# Tuning a helical minibinder against HupR1

The starting design was a 92-residue minibinder that laid its first two helices against the hydrogenase transcriptional regulatory protein HupR1 from Planctomycetia.

Target sequence: MNTPAKPTVLLVDDEPNLLHSLAREWRKQPFVTLTARSAEEAVAVLKAHAVQLVVTDECMVGMRGSELVTWIAEHYPNVIRIVLTGQPSIPAMQTAINHGGVFRYFTKPTSAEALATAILEGLQLPSTSTSTC

Starting binder: QLELLRRLVRHNAVLLAQIYYAENGRPPSLRTLRRLARRLFRKRARRNGISRATVDDFVDRFLRRHYRRIVAGLGEEEEEEDEEEEEEEEEQ

A model of the two together, with the target as the first chain:
């Protein structure tokens, strides 16, 4: 039975191998990872679960990540949003941050550790916990 | 509020410089990066009750402290090559 203090992160990407790889990499992190393969699936997860942070790919079939984060800003304004993109641009970054309320914009490829660090910082959790042996 | 602004700038300023470099083939100047960063964060900060002046002051202070590190990470070897090319262009 999980403690209610452990936040839930939703990872959205239409590439299932990336979802599985990142979820596996993060199994020891102080957050629970849920996955979705589309914006529509992500909306369903958001309605069914208390999600604290969303990481979404920008380029997805159907609804794009930028559209998803705009929808989240309207319906779940307290959910922290991070966008990943393989084709970054200053206009796209401006849109994500200003219209989608995005906390952080990332380029692909990025390491699982760098992304986890950003997630922890967005959740206001320490990125290092080496005070014990 | 201010904590949100601090985190937003800290995590995205490096990427802003990286995107500029990719689009323009050279690092942004401090003035250019400051202008872009101010524009990038003002609307989001206003939605959270943070004044334009507060955003600009924080962006200016953050970039003053970190600009050289940010630019150095963009093109470690290319920075020296770019300077050589600029010297050649300056010859008349």
């Amino acid at each position: 039975m999980n403690t209610p203090a452990k936040p839930t992160v939703l990872l959205v990407d239409d590439e299932p191998n990336l979802l599985h790889s990142l979820a596996r990499e993060w199994r020891k992190q102080p957050f629970v990872t849920l996955t979705a393969r589309s914006a529509e699936e992500a909306v369903a997860v958001l309605k069914a679960h208390a999600v604290q942070l969303v990481v979404t790919d920008e380029c997805m079939v159907g609804m794009r990540g930028s559209e998803l984060v705009t929808w989240i800003a309207e319906h779940y304004p307290n959910v922290i949003r991070i966008v990943l993109t393989g084709q970054p641009s200053i206009p796209a970054m401006q849109t994500a941050i200003n219209h989608g309320g995005v906390f952080r914009y990332f380029t692909k490829p990025t390491s699982a550790e760098a992304l986890a660090t950003a997630i922890l910082e967005g959740l206001q959790l320490p990125s290092t916990s080496t005070s014990t042996c | 509020q201010l904590e949100l602004l601090r985190r937003l700038v800290r995590h995205n300023a490096v990427l802003l410089a990286q995107i500029y470099y990719a689009e323009n083939g050279r690092p942004p100047s401090l003035r250019t990066l400051r202008r872009l960063a101010r524009r990038l964060f003002r609307k989001r900060a206003r939605r959270n009750g943070i004044s334009r002046a507060t955003v600009d002051d924080f962006v200016d202070r953050f970039l003053r402290r970190h600009y050289r590190r940010i630019v150095a990470g963009l093109g470690e070897e290319e920075e020296e090559e770019d300077e050589e090319e600029e010297e050649e262009e300056e010859e008349q």

Along binder helix 1, Arg7, Leu8 and His11 gathered around target Phe103, and Asn12 hydrogen-bonded to the target backbone. Further along, Leu15, Leu16, Ile19 and Tyr20 covered a hydrophobic patch that included target Ile90, Met93 and Tyr105. Helix 2 placed Leu40 against a target helix, while its Lys43, Arg44 and Arg47 reached target Asn98 and the loop beyond.

All structures and outcomes here were computed rather than measured, with each effect judged from a prediction of the interface.

## Candidate 1: L8Y+T54E

L8Y+T54E left predicted affinity about the same, and the starting design remained the incumbent. Binder Tyr8 kept leucine's contact with target Phe103 and added a hydrogen bond to the backbone of target Val102. However, binder Arg7 and His11 lost their contacts with Phe103, possibly cancelling the gain. Position 54, in helix 3, had no consistent partner.

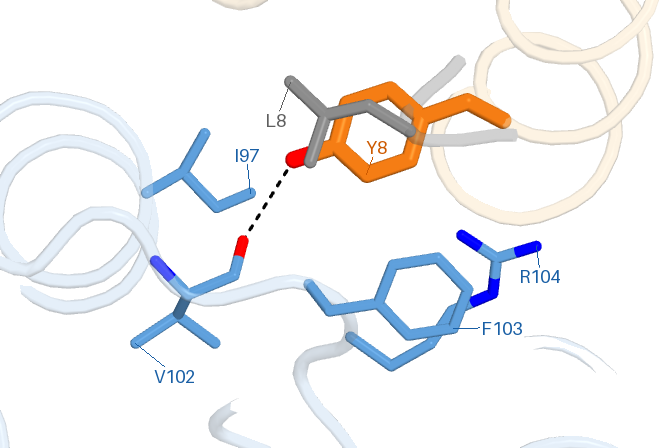
L8Y is shown with the old side chain in gray, the new one in orange, and target residues, including Val102 and Phe103, in blue. Dashes in these pictures mark polar contacts in a single prediction; the discussion ignores those that don't recur across predictions.

## Candidate 2: I19L+E91D

With I19L+E91D, predicted affinity was essentially unchanged, and neither change was kept. Binder Leu19 still lay against target Pro88, Ser89 and Ile90 but no longer reached Tyr105, suggesting that this last contact was dispensable. Binder position 91, in the tail, stayed out of the interface.

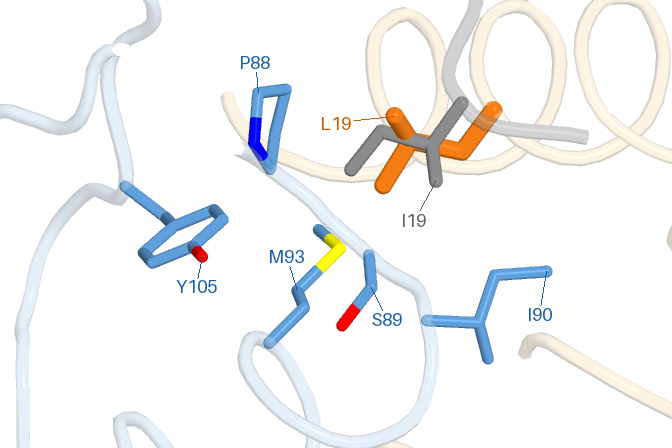
I19L is shown beside target Pro88, Ser89, Ile90 and Tyr105.

## Candidate 3: R7L+H11N+V55A

R7L+H11N+V55A was expected to bind about as well as the incumbent, which stayed. Binder Arg7 and His11 had both hydrogen-bonded to target Glu121, whereas Val55 had no lasting target contact. The candidate could not be placed reliably, so contacts do not explain why these replacements were tolerated.

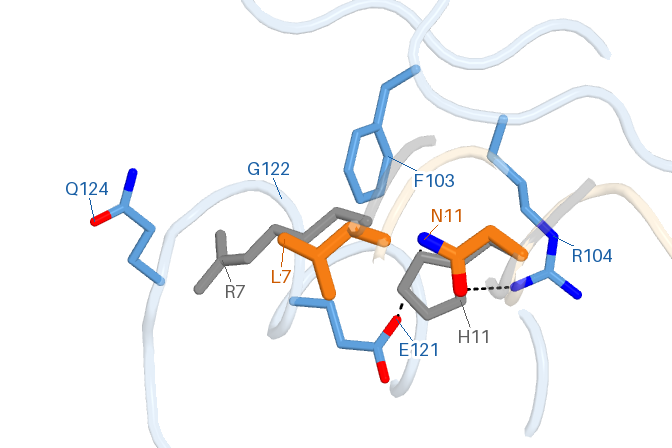
R7L and H11N appear with target Phe103, Arg104, Glu121 and Gln124.

## Candidate 4: H11A+K43R

Predicted affinity was higher with H11A+K43R, which became the incumbent. Binder Ala11 gave up histidine's side-chain hydrogen bonds to target Arg104 and Glu121, but still touched Phe103 and Arg104 and kept its backbone hydrogen bond to the latter. Binder Arg43 rested on target Asn98, as lysine had. A small residue may have let helix 1 settle more comfortably, though neither change was tested alone.

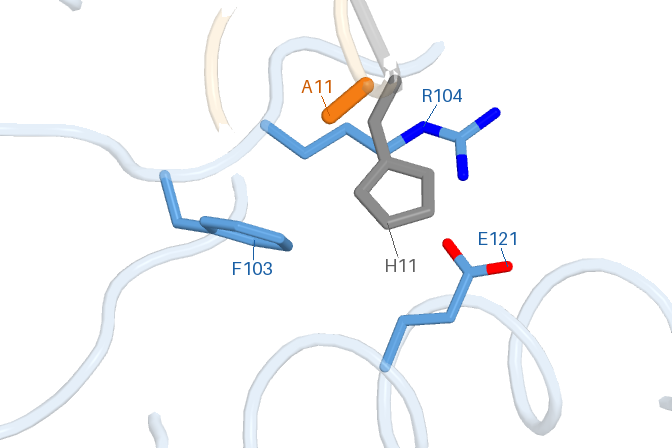
H11A is shown with target Phe103, Arg104 and Glu121.

## Candidate 5: L16F+R44Q+R47V

L16F+R44Q+R47V gave a far lower predicted affinity and was discarded. Binder Leu16 had nestled against target Ile90 and Met93. Binder Arg44 had hydrogen-bonded to the target backbone at Gly101 and Val102, and Arg47 at Asn98. The new arrangement was uncertain, but the changes plausibly disturbed both helices' contacts at once.

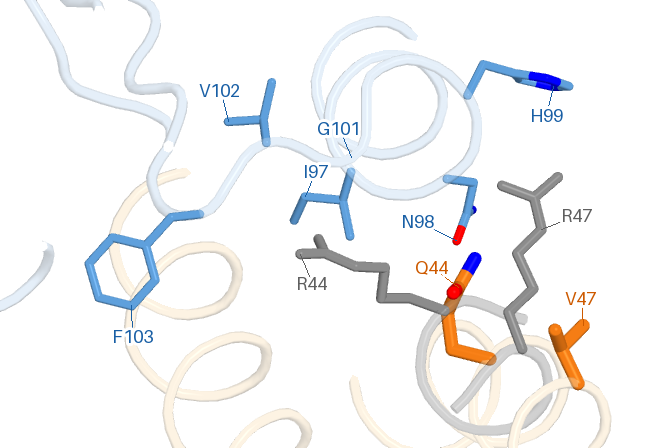
R44Q and R47V are overlaid on the incumbent's pose, near target Asn98, Gly101 and Val102.

## Candidate 6: A11T+R44H

A11T+R44H was expected to be a weaker binder and was not kept. Threonine added a branched side chain where binder Ala11 had met target Phe103 and Arg104, and histidine lacks the reach with which binder Arg44 had bonded to the target loop. Without a dependable structure, either could have been responsible.

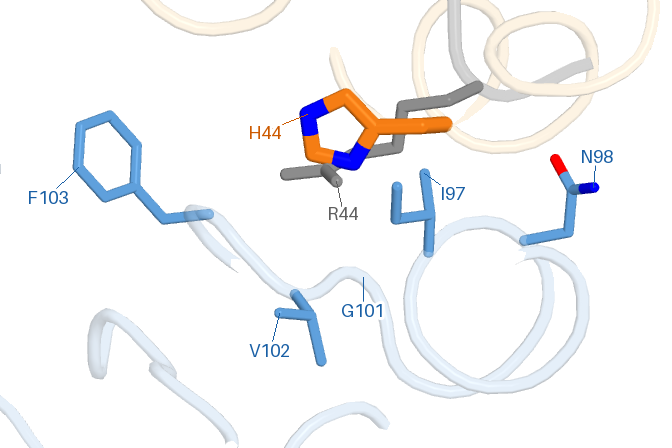
R44H appears beside target Gly101, Val102 and Phe103.

## Candidate 7: L16F

L16F alone lowered predicted affinity, so leucine stayed. The binding geometry was unresolved, but a rigid aromatic ring may fit against target Ile90 and Met93 less well than leucine did. The loss was smaller than in candidate 5, suggesting that the arginine replacements there had added to the damage.

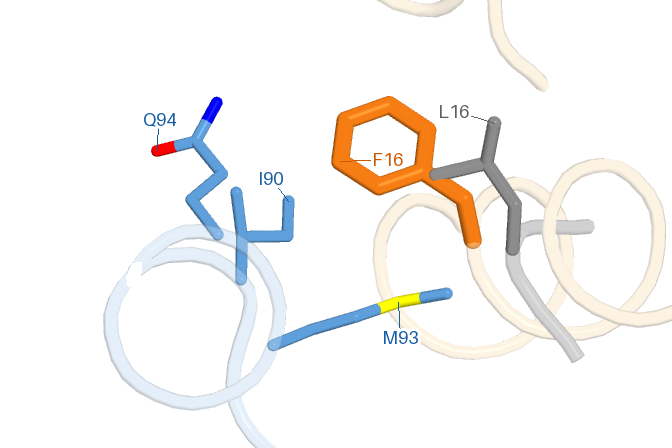
L16F is shown with target Ile90, Met93 and Gln94.

## Candidate 8: L16N

With L16N, the design was expected to be a much weaker binder, and the incumbent stood. No reliable placement emerged. Asparagine is close to leucine in size, but its amide prefers water or hydrogen-bond partners, probably making it a poor match for the nonpolar side chains of target Ile90 and Met93.

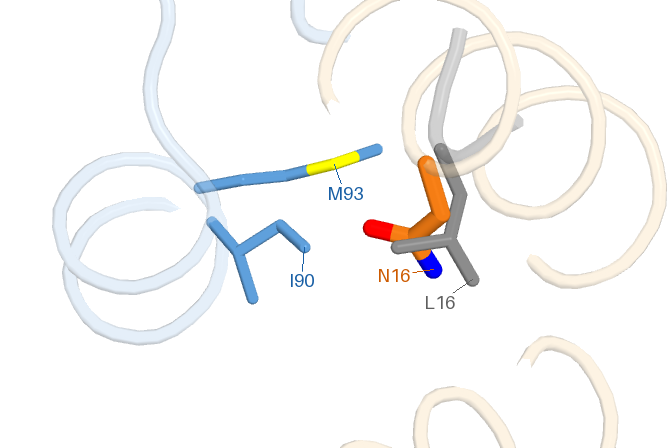
L16N is laid onto the incumbent's pose beside target Ile90 and Met93.

## Candidate 9: A11D+F41V+R43Y

Predicted affinity was lower for A11D+F41V+R43Y, which was set aside. Aspartate put a negative charge where binder Ala11 had touched target Phe103 and Arg104, and tyrosine replaced the arginine lying on target Asn98. Binder Phe41 had only grazed target Ile97, although it may have supported the binder's own fold. The modelled complex was too uncertain to separate these effects.

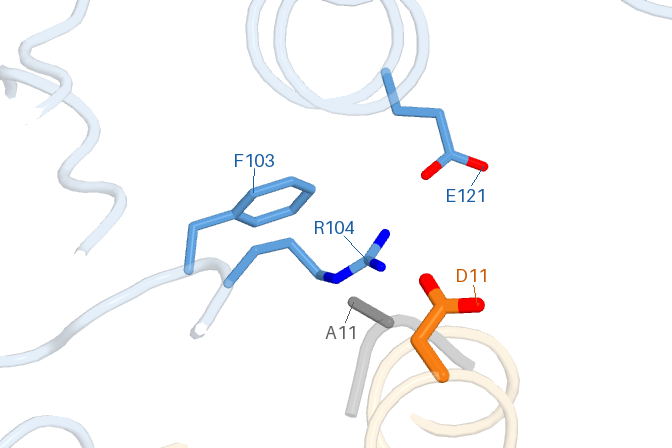
A11D appears with target Phe103, Arg104 and Glu121.

## Candidate 10: R44K

R44K was predicted to make a weaker binder, so arginine was retained. Lysine preserves the positive charge but lacks arginine's broad guanidinium group, which can donate hydrogen bonds in several directions. Although the candidate's placement was unclear, the result suggests that the backbone of target Gly101 and Val102 favored that geometry over charge alone.

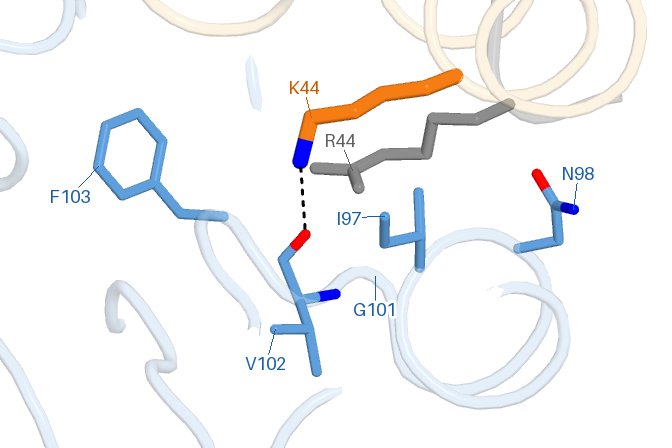
R44K is shown near target Ile97, Gly101 and Val102.

## Candidate 11: L8F

L8F had lower predicted affinity and was dropped. Binder Leu8 had leaned on target Phe103, and pairing aromatic rings there produced no trustworthy arrangement. Bulk alone is an incomplete explanation, since tyrosine had been tolerated in candidate 1, albeit in a different sequence background.

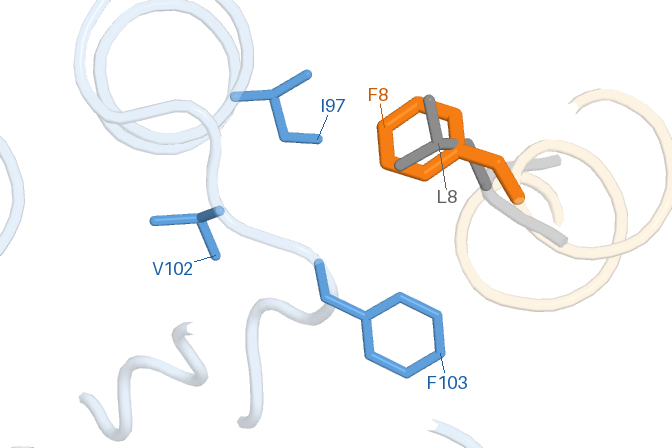
L8F appears beside target Ile97, Val102 and Phe103.

## Candidate 12: I19L+E23R

I19L+E23R made no appreciable difference to predicted affinity and was not adopted. Binder Leu19 kept the contacts with target Pro88, Ser89 and Ile90 while trading Tyr105 for Met93. Binder Glu23 had only brushed the target in this incumbent, and Arg23 found no steady partner, which may explain why reversing the charge was tolerated.

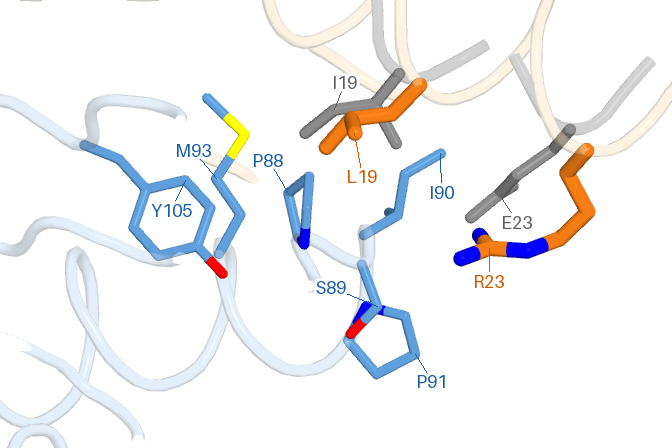
I19L and E23R are shown with target Pro88, Ser89, Ile90, Met93 and Tyr105.

## Candidate 13: L8F+R44H

A weaker binder was predicted for L8F+R44H, leaving the incumbent in place. The pair replaced both the leucine on target Phe103 and the arginine bonded to the adjoining backbone, and the new contacts could not be established. L8F had already been unfavorable alone, so histidine's share remained unknown.

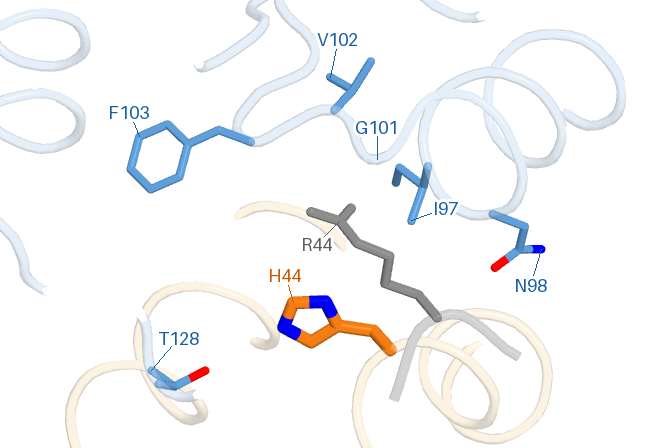
R44H is drawn with target Asn98, Gly101, Val102 and Phe103.

## Candidate 14: L16V+E23A+R44I

L16V+E23A+R44I came out lower in predicted affinity and was rejected. Its position on the target was uncertain. Valine may have been too short to cover target Ile90 and Met93, and isoleucine cannot make the side-chain hydrogen bonds of binder Arg44. Binder Glu23 had little contact to lose.

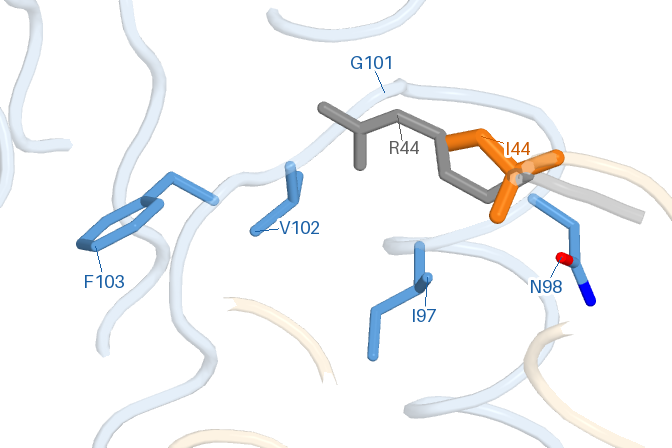
R44I is superimposed on the incumbent's pose near target Ile97, Gly101 and Val102.

## Candidate 15: N12D

N12D was expected to be a stronger binder and became the incumbent, carrying H11A+K43R with it. Binder Asn12 had touched target Met93 and Ile97 and hydrogen-bonded to the backbone of Phe103 and Tyr105. Asp12 kept only the Met93 contact, so its own interactions do not explain the gain.

Elsewhere, binder Leu4 gained target Phe103, binder Leu8 gained target Arg104, and binder Arg43 bonded to the backbone of target Asn98, while binder Arg7 and Ala11 lost some contacts. The benefit may have come from this wider resettling.

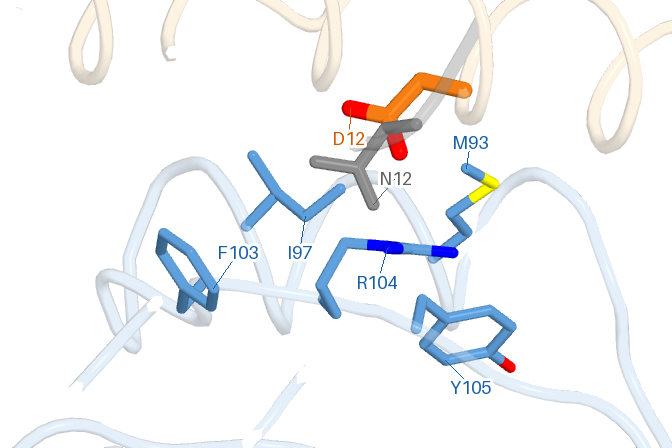
N12D is shown among target Met93, Ile97, Phe103, Arg104 and Tyr105.

## Candidate 16: L8Y+R44L+V59I

Predicted affinity was far lower with L8Y+R44L+V59I, and none of it was kept. In the incumbent, binder Arg44 lay on target Ile97 and bonded to the Phe103 backbone, whereas Leu44 merely skimmed target Asn98. Binder Tyr8 exchanged leucine's packing against target Phe103 and Arg104 for glancing contacts, and binder Leu4 lost Phe103 too. Binder position 59 stayed outside the interface, so a loosened grip around target Phe103 seems the likeliest cause.

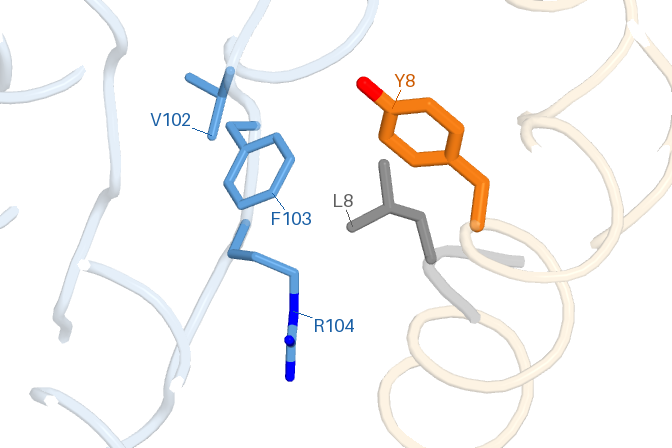
L8Y appears with target Val102, Phe103 and Arg104.

## Candidate 17: L8K+I19S+E23Q

L8K+I19S+E23Q was expected to bind much more weakly and was discarded. Lysine brought charge to the site facing target Phe103 and Arg104, serine removed hydrophobic bulk facing target Pro88 through Ile90, and glutamine replaced a glutamate bonded to the Ile90 backbone. Lost nonpolar packing is a reasonable inference, although no dependable structure supported it.

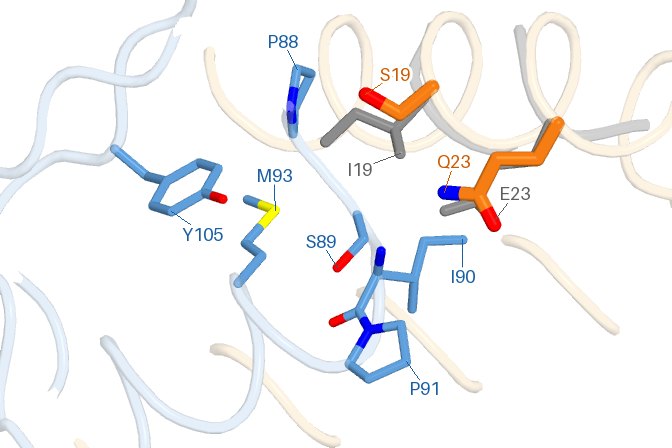
I19S and E23Q are overlaid on the incumbent's pose beside target Pro88, Ser89 and Ile90.

## Candidate 18: I19L+N48R+V55A

I19L+N48R+V55A gave a far higher predicted affinity and became the incumbent. Binder Leu19 covered target Pro88, Ser89 and Ile90 just as isoleucine had. Binder Arg48 lightly touched target Phe103, where asparagine had made no regular contact, and position 55 remained off the interface.

These small differences do not explain so large a gain. I19L and V55A had each appeared in neutral candidates, but with other partners and in earlier backgrounds, so the credit belongs to the combination.

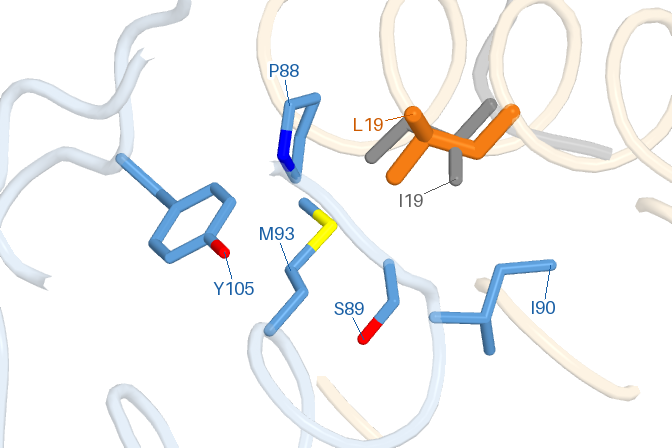
I19L is drawn against target Pro88, Ser89, Ile90 and Met93.

## Candidate 19: L19N+L40G

With L19N+L40G, predicted affinity was much lower, and the incumbent held. Asparagine put a polar group where binder Leu19 had covered target Pro88 through Ile90. Glycine removed the side chain spanning target Met93, Gln94 and Ile97, and may also have destabilized helix 2. The candidate could not be positioned with confidence, and neither change was isolated.

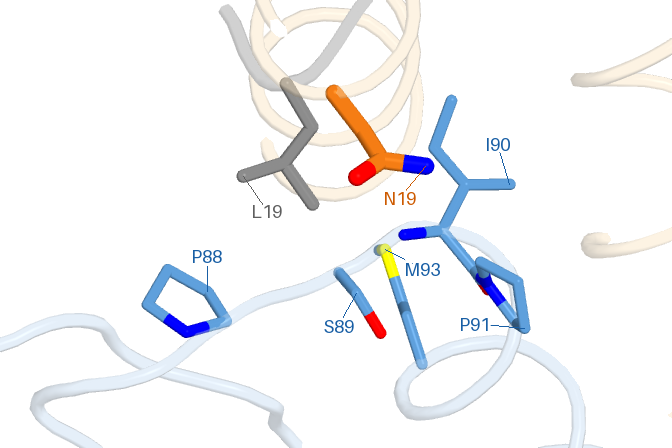
L19N is laid onto the incumbent's pose near target Pro88, Ser89 and Ile90.

## The final design: H11A+N12D+I19L+K43R+N48R+V55A

Candidate 18 was the best design overall. Its interface was confidently modelled, and it was expected to be a far stronger binder than the starting design.

Final binder: QLELLRRLVRADAVLLAQLYYAENGRPPSLRTLRRLARRLFRRRARRRGISRATADDFVDRFLRRHYRRIVAGLGEEEEEEDEEEEEEEEEQ

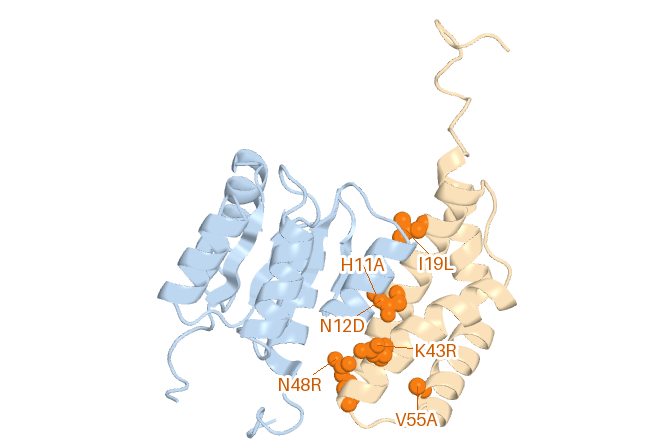
The whole final complex shows the target in pale blue and the binder in pale orange, with side chains that differ from the start as orange spheres.

## What this target wants from a binder

The predictions favored a leucine-rich face spread across two helices. Binder Leu4 and Leu8 covered target Phe103, while binder Leu15, Leu16, Leu19, Tyr20, Leu36 and Leu40 covered the surface around target Ile90 and Met93. Single changes supported leucine over phenylalanine at positions 8 and 16, and strongly over asparagine at 16. Position 19 accepted leucine or isoleucine. The case for the others rested on modelled contacts or combined changes.

Beside this face, the predictions favored arginine at binder position 44, where it bonded to the target backbone and even lysine fell short. Aspartate was preferred to asparagine at 12. Binder Ala11 and Arg43 were favored as a pair, and Arg48 and Ala55 together with Leu19.

The changes to avoid, by these predictions, were replacing binder Arg44, putting phenylalanine at 8 or 16, and introducing small polar residues, lysine or glycine along the hydrophobic face at 8, 16, 19 and 40.